# An antibody Fv against virion protein 6 of Enterococcus phage phiEF24C

The surface we are looking at was a patchwork of helices, loops and short stretches of strand, with exposed leucines and isoleucines lying among charged and polar side chains. It belonged to virion protein 6 of Enterococcus phage phiEF24C, and it included that protein's C-terminal tail.

Target sequence: MNYPKREKVVEVSLASGTYSVFPRRLGVTTNDAMSIVNGAMKGAELPMIPVHKLADRDSELTYVNAFQIQTATENIVDVPERITSLYTKPEDETPEDEEVRLGTINNYFSLR

Starting Fv: VH: EVQLVQSGAEVKKPGSSVKVSCKASGYTYSWYFIHWVRQAPGQGLEWIGEIFFYTGSKKYNQKFKDRATLTVDKSTSTAYMELSSLRSEDTAVYYCARSELFLPPKPFGVWGQGTLVTVSS VL: DIQMTQSPSSVSASVGDRVTITCKASQSIDDYLAWYQQKPGKSPKLLIYKANTLQSGVPSRFSDSGSGTDFTLTISSLQPEDFATYFCQQSSDLPFTFGGGTKVEIK

In silico complex, binder last:
């Protein structure tokens, strides 16, 4: 099983810092995520978007005012070590522990 | 409040195509998914695919990938599902349903009334 | 594909009874489970999503417990309007899949 070690994001920069939108978590393509951010910056839809404070799709969400976004760029971030460390099957793994390990990996990459 | 209104029932011959519409009304914005789900008589529910209304990006259940086509028309707030090469086993009620982009579990919170498609010779 | 196995396929019950319906996923779906109610001739209606979140306007007699692979929908005191077919649905991975349904009938 070849799990990814890196993931595409849309990084949005504000005066307060850089935040990440994870297209795969939203169930959209990277181009869709750029379109969403660009649309929000232009006032086409709702101007408040939820973004992650860290380059980790399980990190805390915050809502940012899209009119205050200075840049939006596609970037590639590392999958967190807590996930990539699970890619190696332990030697003495029970079937129950394997289900949890694989489930954790799959849930991280699921369409949410 | 959002409503989904589908086109009327259709009777089709095997080998033909059907195109079902799903019009959103009420207060809406375009950051949502339209899902298509069918239910054969006396049977359970089967997911056909989804389309992201804002961009038209789509994903299909592999079972339907070669026969189903999902599209949107933003000017009329309408999504379409076309199913080609119809067979008798495609006889079902076809539903559209909406999920929100920023509600991560993607629950189908709003459903159309359903469109009966009957395929018979 | 993630298979969703519902049981029982039907249950006969009286008004006021406690009814439980189980749903088992073929692999972990975390808490990405929804429950729908469908009455004859009608479209499905969302009851519960994210395994334990009640949709707005759904009576509190409906609840879910479980996570991972095993989930239970409970109707704590069955009402006349609750006679319907119930479906679970996973939203963890594509294609989204539904359980086979459980018909709740008048005893």
């Amino acid at each position: 099983m070849n799990y990814p070690k890196r993931e595409k994001v849309v990084e949005v920069s504000l005066a307060s810092g850089t935040y990440s939108v994870f297209p795969r978590r939203l169930g959209v393509t990277t181009n869709d995520a750029m379109s969403i951010v660009n649309g929000a910056m232009k006032g086409a839809e709702l101007p408040m978007i939820p973004v992650h404070k860290l380059a980790d799709r399980d990190s805390e969400l915050t809502y940012v005012n899209a009119f205050q976004i200075q840049t939006a760029t596609e970037n590639i971030v590392d999958v967190p070590e807590r996930i990539t460390s699970l890619y190696t099957k332990p030697e003495d793994e029970t079937p129950e522990d394997e289900e949890v390990r694989l489930g954790t990996i799959n849930n991280y990459f699921s369409l949410r | 409040e959002v409503q989904l209104v589908q086109s009327g029932a259709e009777v089709k011959k095997p080998g033909s195509s059907v195109k079902v519409s799903c019009k959103a009304s009420g207060y809406t914005y375009s950051w949502y998914f339209i899902h298509w789900v069918r239910q054969a008589p006396g049977q359970g529910l089967e997911w056909i695919g989804e389309i992201f209304f804002y961009t038209g990006s789509k994903k299909y259940n592999q079972k339907f990938k070669d026969r189903a086509t999902l599209t949107v028309d933003k000017s009329t707030s309408t999504a379409y599902m076309e199913l080609s090469s119809l067979r008798s086993e495609d006889t079902a009620v076809y539903y559209c349903a909406r999920s929100e982009l920023f509600l991560p579990p993607k629950p189908f919170g709003v459903w159309g009334q359903g469109t009966l498609v009957t395929v018979s010779s | 594909d993630i298979q969703m196995t519902q049981s029982p396929s039907s249950v006969s019950a009286s008004v006021g009874d406690r009814v439980t319906i189980t749903c088992k996923a073929s692999q972990s779906i975390d808490d990405y489970l929804a429950w729908y109610q469908q009455k004859p001739g009608k479209s499905p209606k969302l009851l519960i999503y994210k395994a334990n979140t009640l949709q707005s306007g759904v009576p509190s007699r409906f609840s879910d417990s479980g996570s991972g692979t095993d989930f239970t929908l409970t109707i704590s005191s069955l009402q006349p309007e609750d006679f319907a077919t119930y479906f679970c649905q996973q939203s963890s991975d594509l294609p989204f899949t539904f359980g086979g349904g459980t018909k709740v009938e008048i005893k």

Every structure and every effect on binding here was computed, not measured. Numbering ran sequentially along each chain. I will call antibody residues heavy or light, and any other numbered residue is the target's.

At the start, heavy Trp31 lay against target Ile36, Ala40, Glu45, Leu46 and Ile49. Heavy CDR-H2 met Asp32 and Ser35, heavy CDR-H3 covered Leu26, and the light chain faced the tail. Each step was compared with the parent, the best design up to that point.

## Heavy p.Trp31Tyr + heavy p.Tyr54Phe + light p.Ser92Phe

With these edits, computed binding went down. Heavy Tyr31, in CDR-H1, kept Ile36 and Leu46 but let go of Ala40, Glu45 and Ile49. Heavy Phe54 lacked the hydroxyl that had bonded to the Ser35 backbone. Light Phe92 gained packing on Asn107 and Ser110 and a backbone hydrogen bond with Leu111, apparently too little to compensate. The parent stayed.

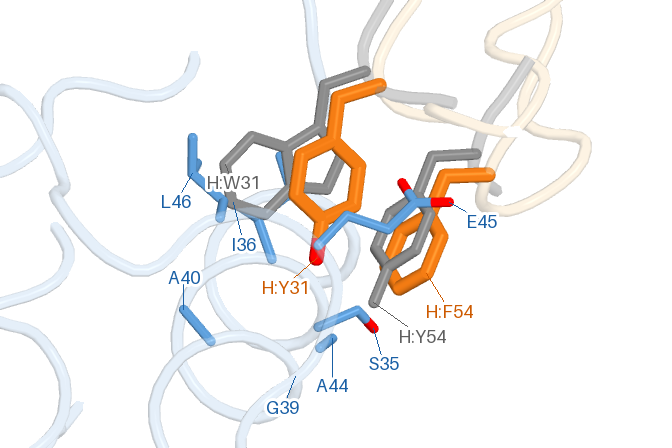
Heavy p.Trp31Tyr + heavy p.Tyr54Phe, old side chains in gray and new in orange, with target residues including Ser35, Ile36 and Leu46 in blue. Here and below, any dashes link polar atoms that lie close in one sampled model; only those that persist from model to model count as bonds in the text.

## Light p.Leu94Phe

Phenylalanine at light 94 left computed binding about level, and it was not kept. Both side chains rested on target Leu111 from CDR-L3, so the ring seemed to offer little that leucine had not already supplied.

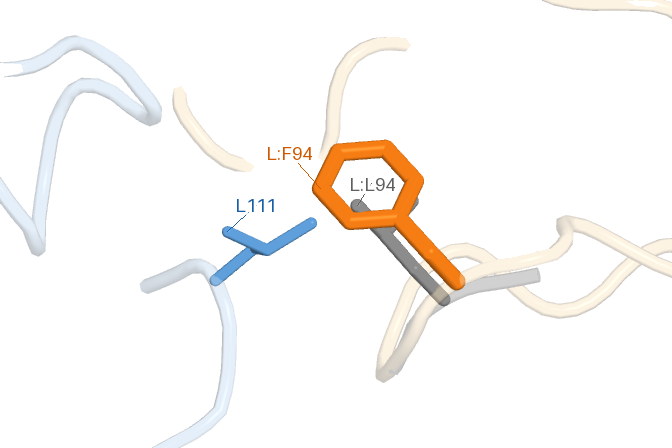
Light p.Leu94Phe beside target Leu111.

## Heavy p.Trp31Leu + heavy p.Leu101Trp + heavy p.Lys106Thr

This trio sent computed binding down and was dropped. Heavy Leu31 held only Ile36 and Leu46. Heavy Trp101 added Leu46 and Pro50, but its neighbour, heavy Phe102, lost Leu26 and Pro50, which suggested crowding within CDR-H3. Heavy Thr106 gave up the lysine's glancing contacts.

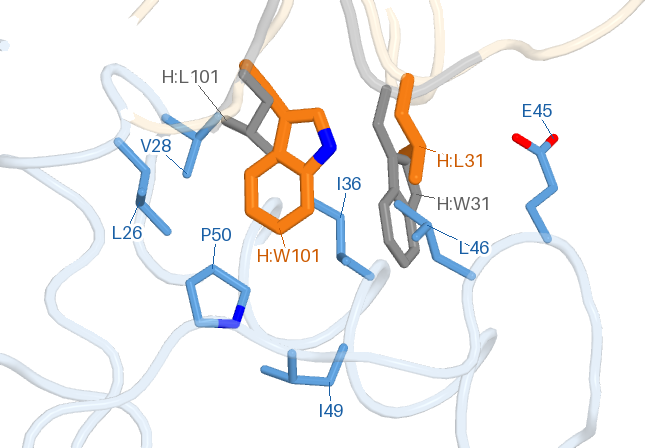
Heavy p.Trp31Leu + heavy p.Leu101Trp near target Leu26, Ile36, Leu46 and Pro50.

## Heavy p.Ser57Lys

With lysine at heavy 57, computed binding went down sharply. The serine had hydrogen-bonded to target Asp32. You might expect a positive charge to suit an aspartate, but the complex could no longer be placed reliably. Perhaps the long side chain did not fit; there were no trustworthy contacts to check. Serine stayed.

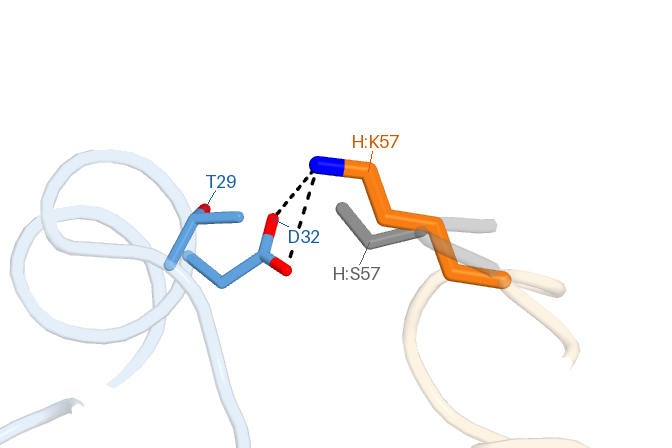
Heavy p.Ser57Lys with target Thr29 and Asp32.

## Light p.Ser92Asp

Aspartate at light 92 made no real difference to computed binding. Where serine had only brushed Ser110 and Leu111, it hydrogen-bonded to Ser110. Light Tyr32, however, lost its packing on Arg112, so gains and losses may have cancelled. The parent remained.

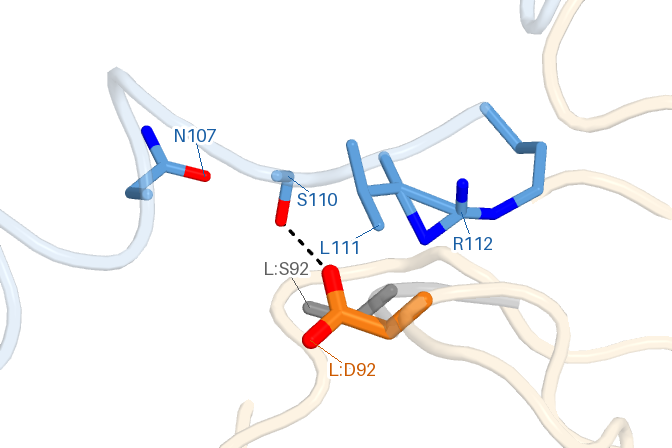
Light p.Ser92Asp among target Asn107, Ser110, Leu111 and Arg112.

## Heavy p.Tyr29Arg + light p.Ser92Thr

Computed binding went up slightly with this pair, which gave us a new parent. Heavy Arg29 kept the tyrosine's contact with Leu46 and added packing on Glu45, a compatible charge, though no salt bridge appeared. Light Thr92 made a backbone-to-backbone hydrogen bond with Leu111. Either edit could have supplied the gain.

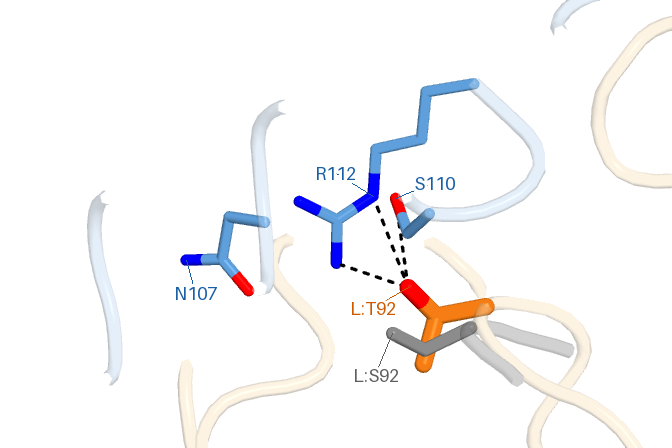
Light p.Ser92Thr with target Asn107, Ser110 and Arg112.

## Heavy p.Phe33Leu + light p.Ser91Val + light p.Thr92Gln

Here computed binding probably went down, and the parent stood. Heavy Phe33 had covered Gly27 and Val28, whereas leucine found no lasting contact; a flat ring may suit that loop better. Light Gln92 traded the Leu111 backbone bond for packing on Ser110, and light Val91, like serine, merely grazed Leu111.

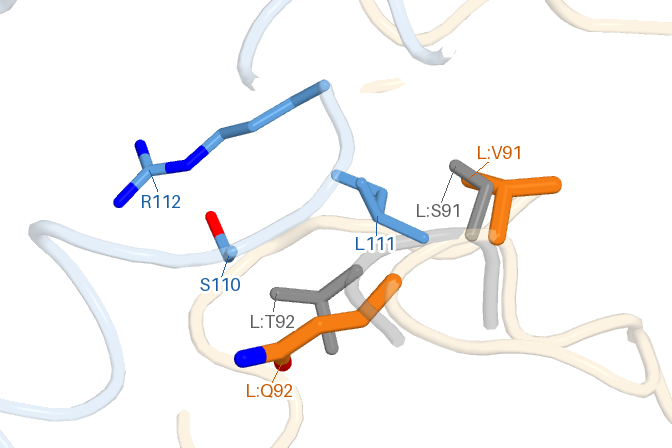
Light p.Ser91Val + light p.Thr92Gln near target Ser110, Leu111 and Arg112.

## Light p.Ser91Phe + light p.Thr92Tyr

These adjacent aromatics took computed binding down and were discarded. Light Tyr92 hydrogen-bonded to Ser110 and the backbones of Asn106 and Asn107, while light Phe91 found no stable partner. The antibody also shifted on the target, with heavy Trp31 losing Ile49 and heavy Phe33 losing Val28. The local bonds seemed to come at the heavy chain's expense.

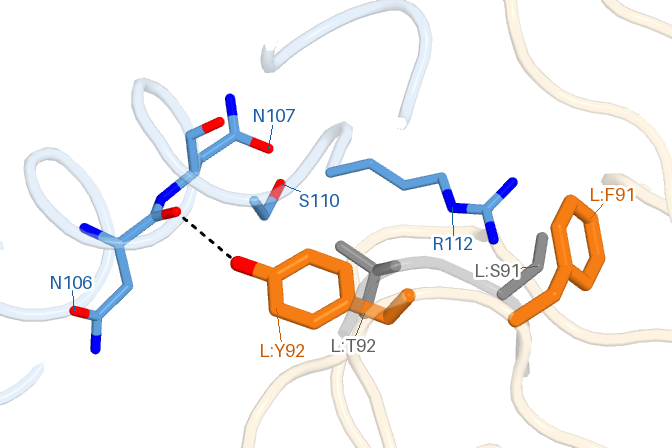
Light p.Ser91Phe + light p.Thr92Tyr with target Asn106, Asn107, Ser110 and Arg112.

## Heavy p.Tyr54Phe + heavy p.Pro104Glu + light p.Asp93Ser

At this step computed binding went up, and all three edits were carried forward. Heavy Pro104 had no consistent contact in the parent, but glutamate formed a salt bridge with target Arg25. Heavy Phe54 still packed against Ser35 and Ile36 without its hydrogen bond, and light Ser93 just reached Leu111. Light Asp30 lost a salt bridge to Arg112. The new charge pair was the tempting explanation, although no variant isolated it.

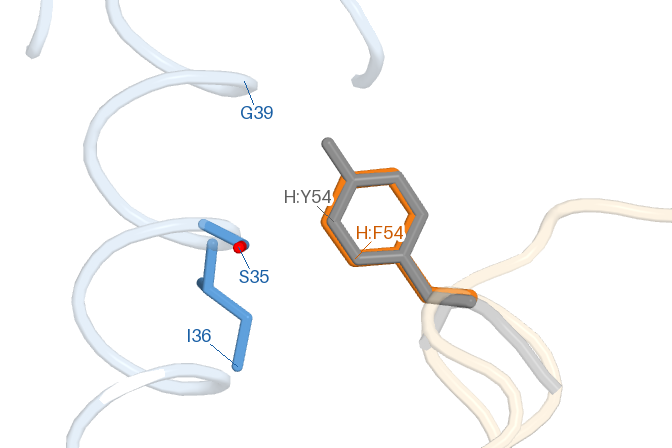
Heavy p.Tyr54Phe beside target Ser35, Ile36 and Gly39.

## Heavy p.Arg29Leu + light p.Leu94Phe

Computed binding went down with these two, so neither was kept. Heavy Leu29 touched Glu45, as arginine had, and added Leu46; light Phe94 stayed on Leu111. Because the light edit had been neutral on an earlier parent, suspicion fell on heavy 29, perhaps through the loss of positive charge near Glu45.

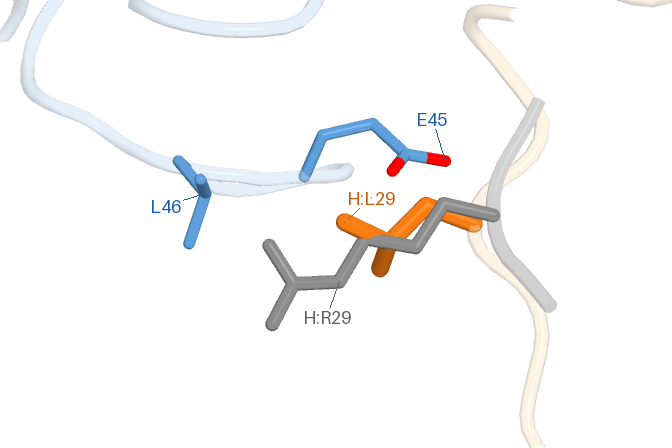
Heavy p.Arg29Leu with target Glu45 and Leu46.

## Heavy p.Leu101Met + light p.Ser93Met

The two methionines drove computed binding far down, leaving the parent in place. Heavy Leu101 had bridged Leu26 and Ile36, while light Ser93 had hardly met the target. The variant yielded no dependable bound structure, so contacts could not tell us which edit was responsible.

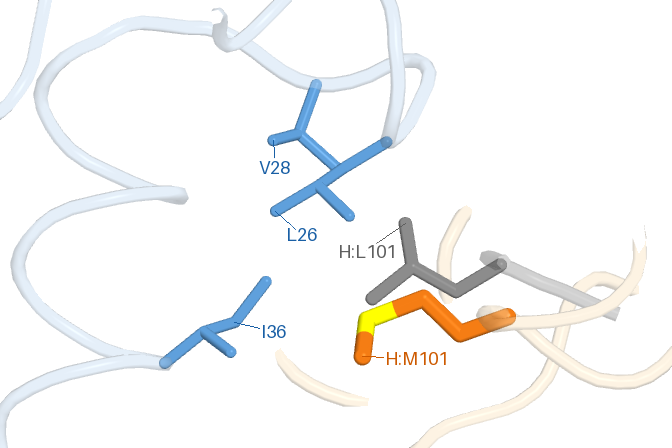
Heavy p.Leu101Met among target Leu26, Val28 and Ile36.

## Light p.Tyr32Gln

Glutamine at light 32 nudged computed binding up, and this variant became the parent. The CDR-L1 tyrosine had simply leaned on Arg112. Glutamine kept that contact and hydrogen-bonded to Ser110 and the Leu111 backbone, so its flexible amide seemed well matched to the tail's polar groups. Heavy Lys106 also gained packing on Leu26 and a bond to the Arg112 backbone.

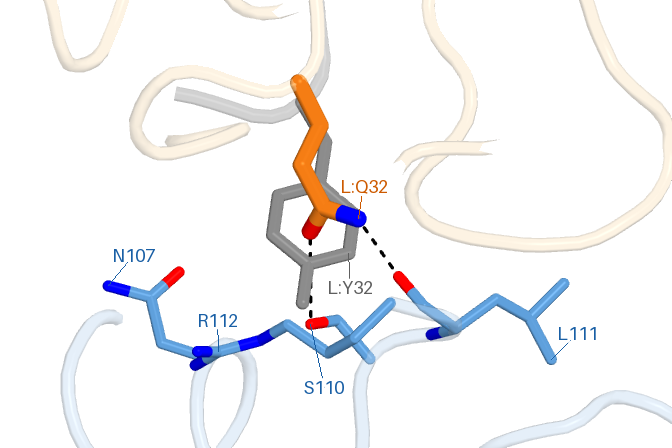
Light p.Tyr32Gln with target Asn107, Ser110, Leu111 and Arg112.

## Light p.Asp30Ser

Computed binding held roughly steady with serine at light 30, and the edit was not adopted. Aspartate had only skimmed Asn107 and Arg112, and serine skimmed Asn107 alone. This position apparently contributed little in this parent.

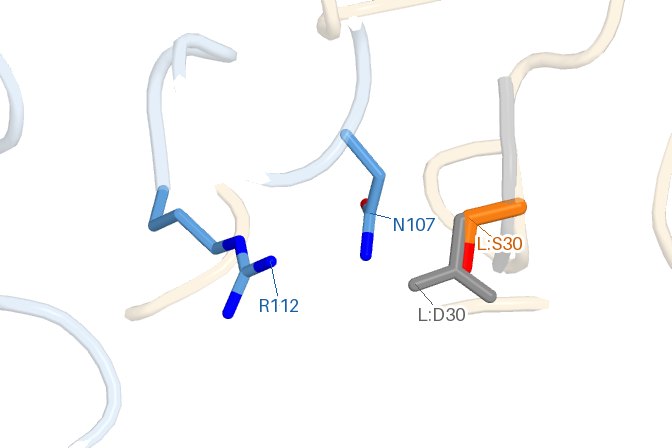
Light p.Asp30Ser near target Asn107 and Arg112.

## Heavy p.Phe54Tyr + heavy p.Phe102Tyr + light p.Leu94Ile

Together these edits brought computed binding down, and they were set aside. Heavy Tyr54 regained its bond to the Ser35 backbone, and heavy Tyr102 kept Leu26 and Pro50, but light Ile94 nearly lost Leu111. Heavy Lys106 also surrendered its new contacts. Looser packing or a hydroxyl in nonpolar surroundings could have been the cost.

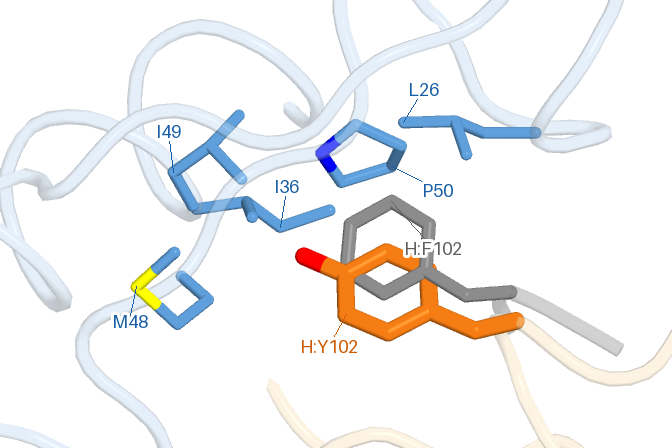
Heavy p.Phe102Tyr near target Leu26, Ile49 and Pro50.

## Heavy p.Leu103Ile + light p.Asn52Gly + light p.Ser91Thr

This step left computed binding essentially unchanged, and the parent was retained. Heavy 103 and light 52 had no persistent target contact before or after, and light 91 still only brushed Leu111, which fitted a peripheral role for these side chains.

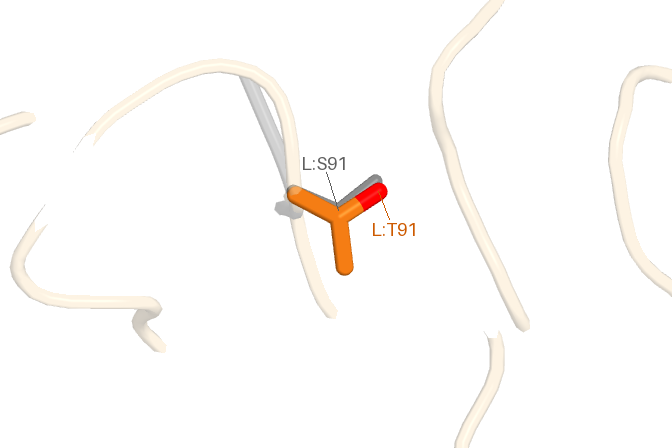
Light p.Ser91Thr, with no target residue close enough to be drawn.

## Heavy p.Trp31Tyr + heavy p.Leu101Val + light p.Thr92Leu

Computed binding went down with this combination, which was not kept. Heavy Tyr31 bonded to the backbones of Ile36 and Ala40 but lost packing on Ala40, Leu46 and Ile49. The shorter heavy Val101 scarcely reached Leu26 and Ile36, and light Leu92 lost the Leu111 backbone bond. New hydrogen bonds apparently could not make up for those losses.

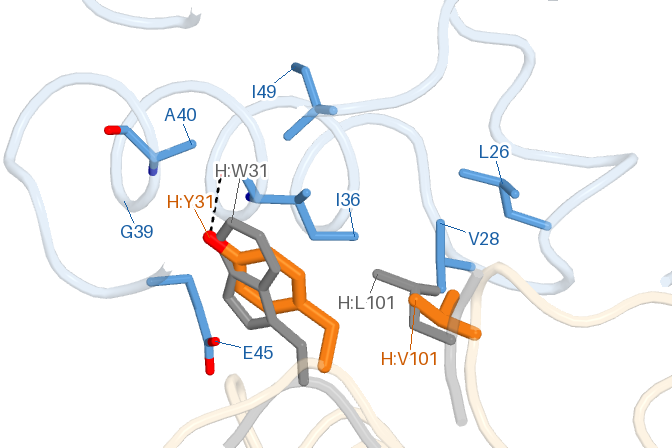
Heavy p.Trp31Tyr + heavy p.Leu101Val near target Leu26, Ile36, Ala40 and Glu45.

## The best design and what the predictions favored

The best design combined heavy p.Tyr29Arg + p.Tyr54Phe + p.Pro104Glu with light p.Tyr32Gln + p.Ser92Thr + p.Asp93Ser. Relative to the start, computed binding went up by a large margin, with moderate confidence in the predicted interface.

Final Fv: VH: EVQLVQSGAEVKKPGSSVKVSCKASGYTRSWYFIHWVRQAPGQGLEWIGEIFFFTGSKKYNQKFKDRATLTVDKSTSTAYMELSSLRSEDTAVYYCARSELFLEPKPFGVWGQGTLVTVSS VL: DIQMTQSPSSVSASVGDRVTITCKASQSIDDQLAWYQQKPGKSPKLLIYKANTLQSGVPSRFSDSGSGTDFTLTISSLQPEDFATYFCQQSTSLPFTFGGGTKVEIK

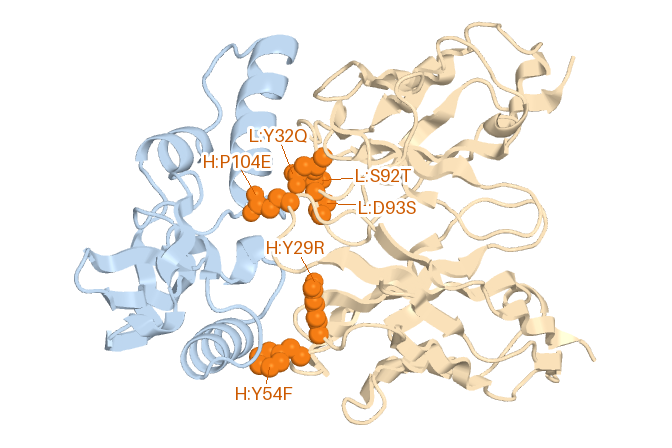
The whole final complex, target in pale blue and binder in pale orange, with side chains that differ from the start as orange spheres.

So what did this target want? The predictions favored a hydrophobic centre supplied by the heavy chain: tryptophan at heavy 31 spanning Ile36 to Ile49, leucine at heavy 101 between Leu26 and Ile36, and phenylalanines at heavy 33, 52, 54 and 102. Light Leu94 and light Phe96 covered target Leu111.

Around that centre they favored polar partners: heavy Ser30 for Glu45, small hydroxyl side chains at heavy 55 and 57 for Asp32, and light Gln32 and heavy Lys106 for the tail. Heavy Glu104 opposite Arg25, heavy Arg29 and light Thr92 also belonged to the preferred set, though each arrived with other edits.

The clearest thing to avoid was lysine at heavy 57. The predictions also disfavored combinations that shrank heavy Trp31, replaced heavy Leu101 or put rings at both light 91 and 92, even where new hydrogen bonds appeared.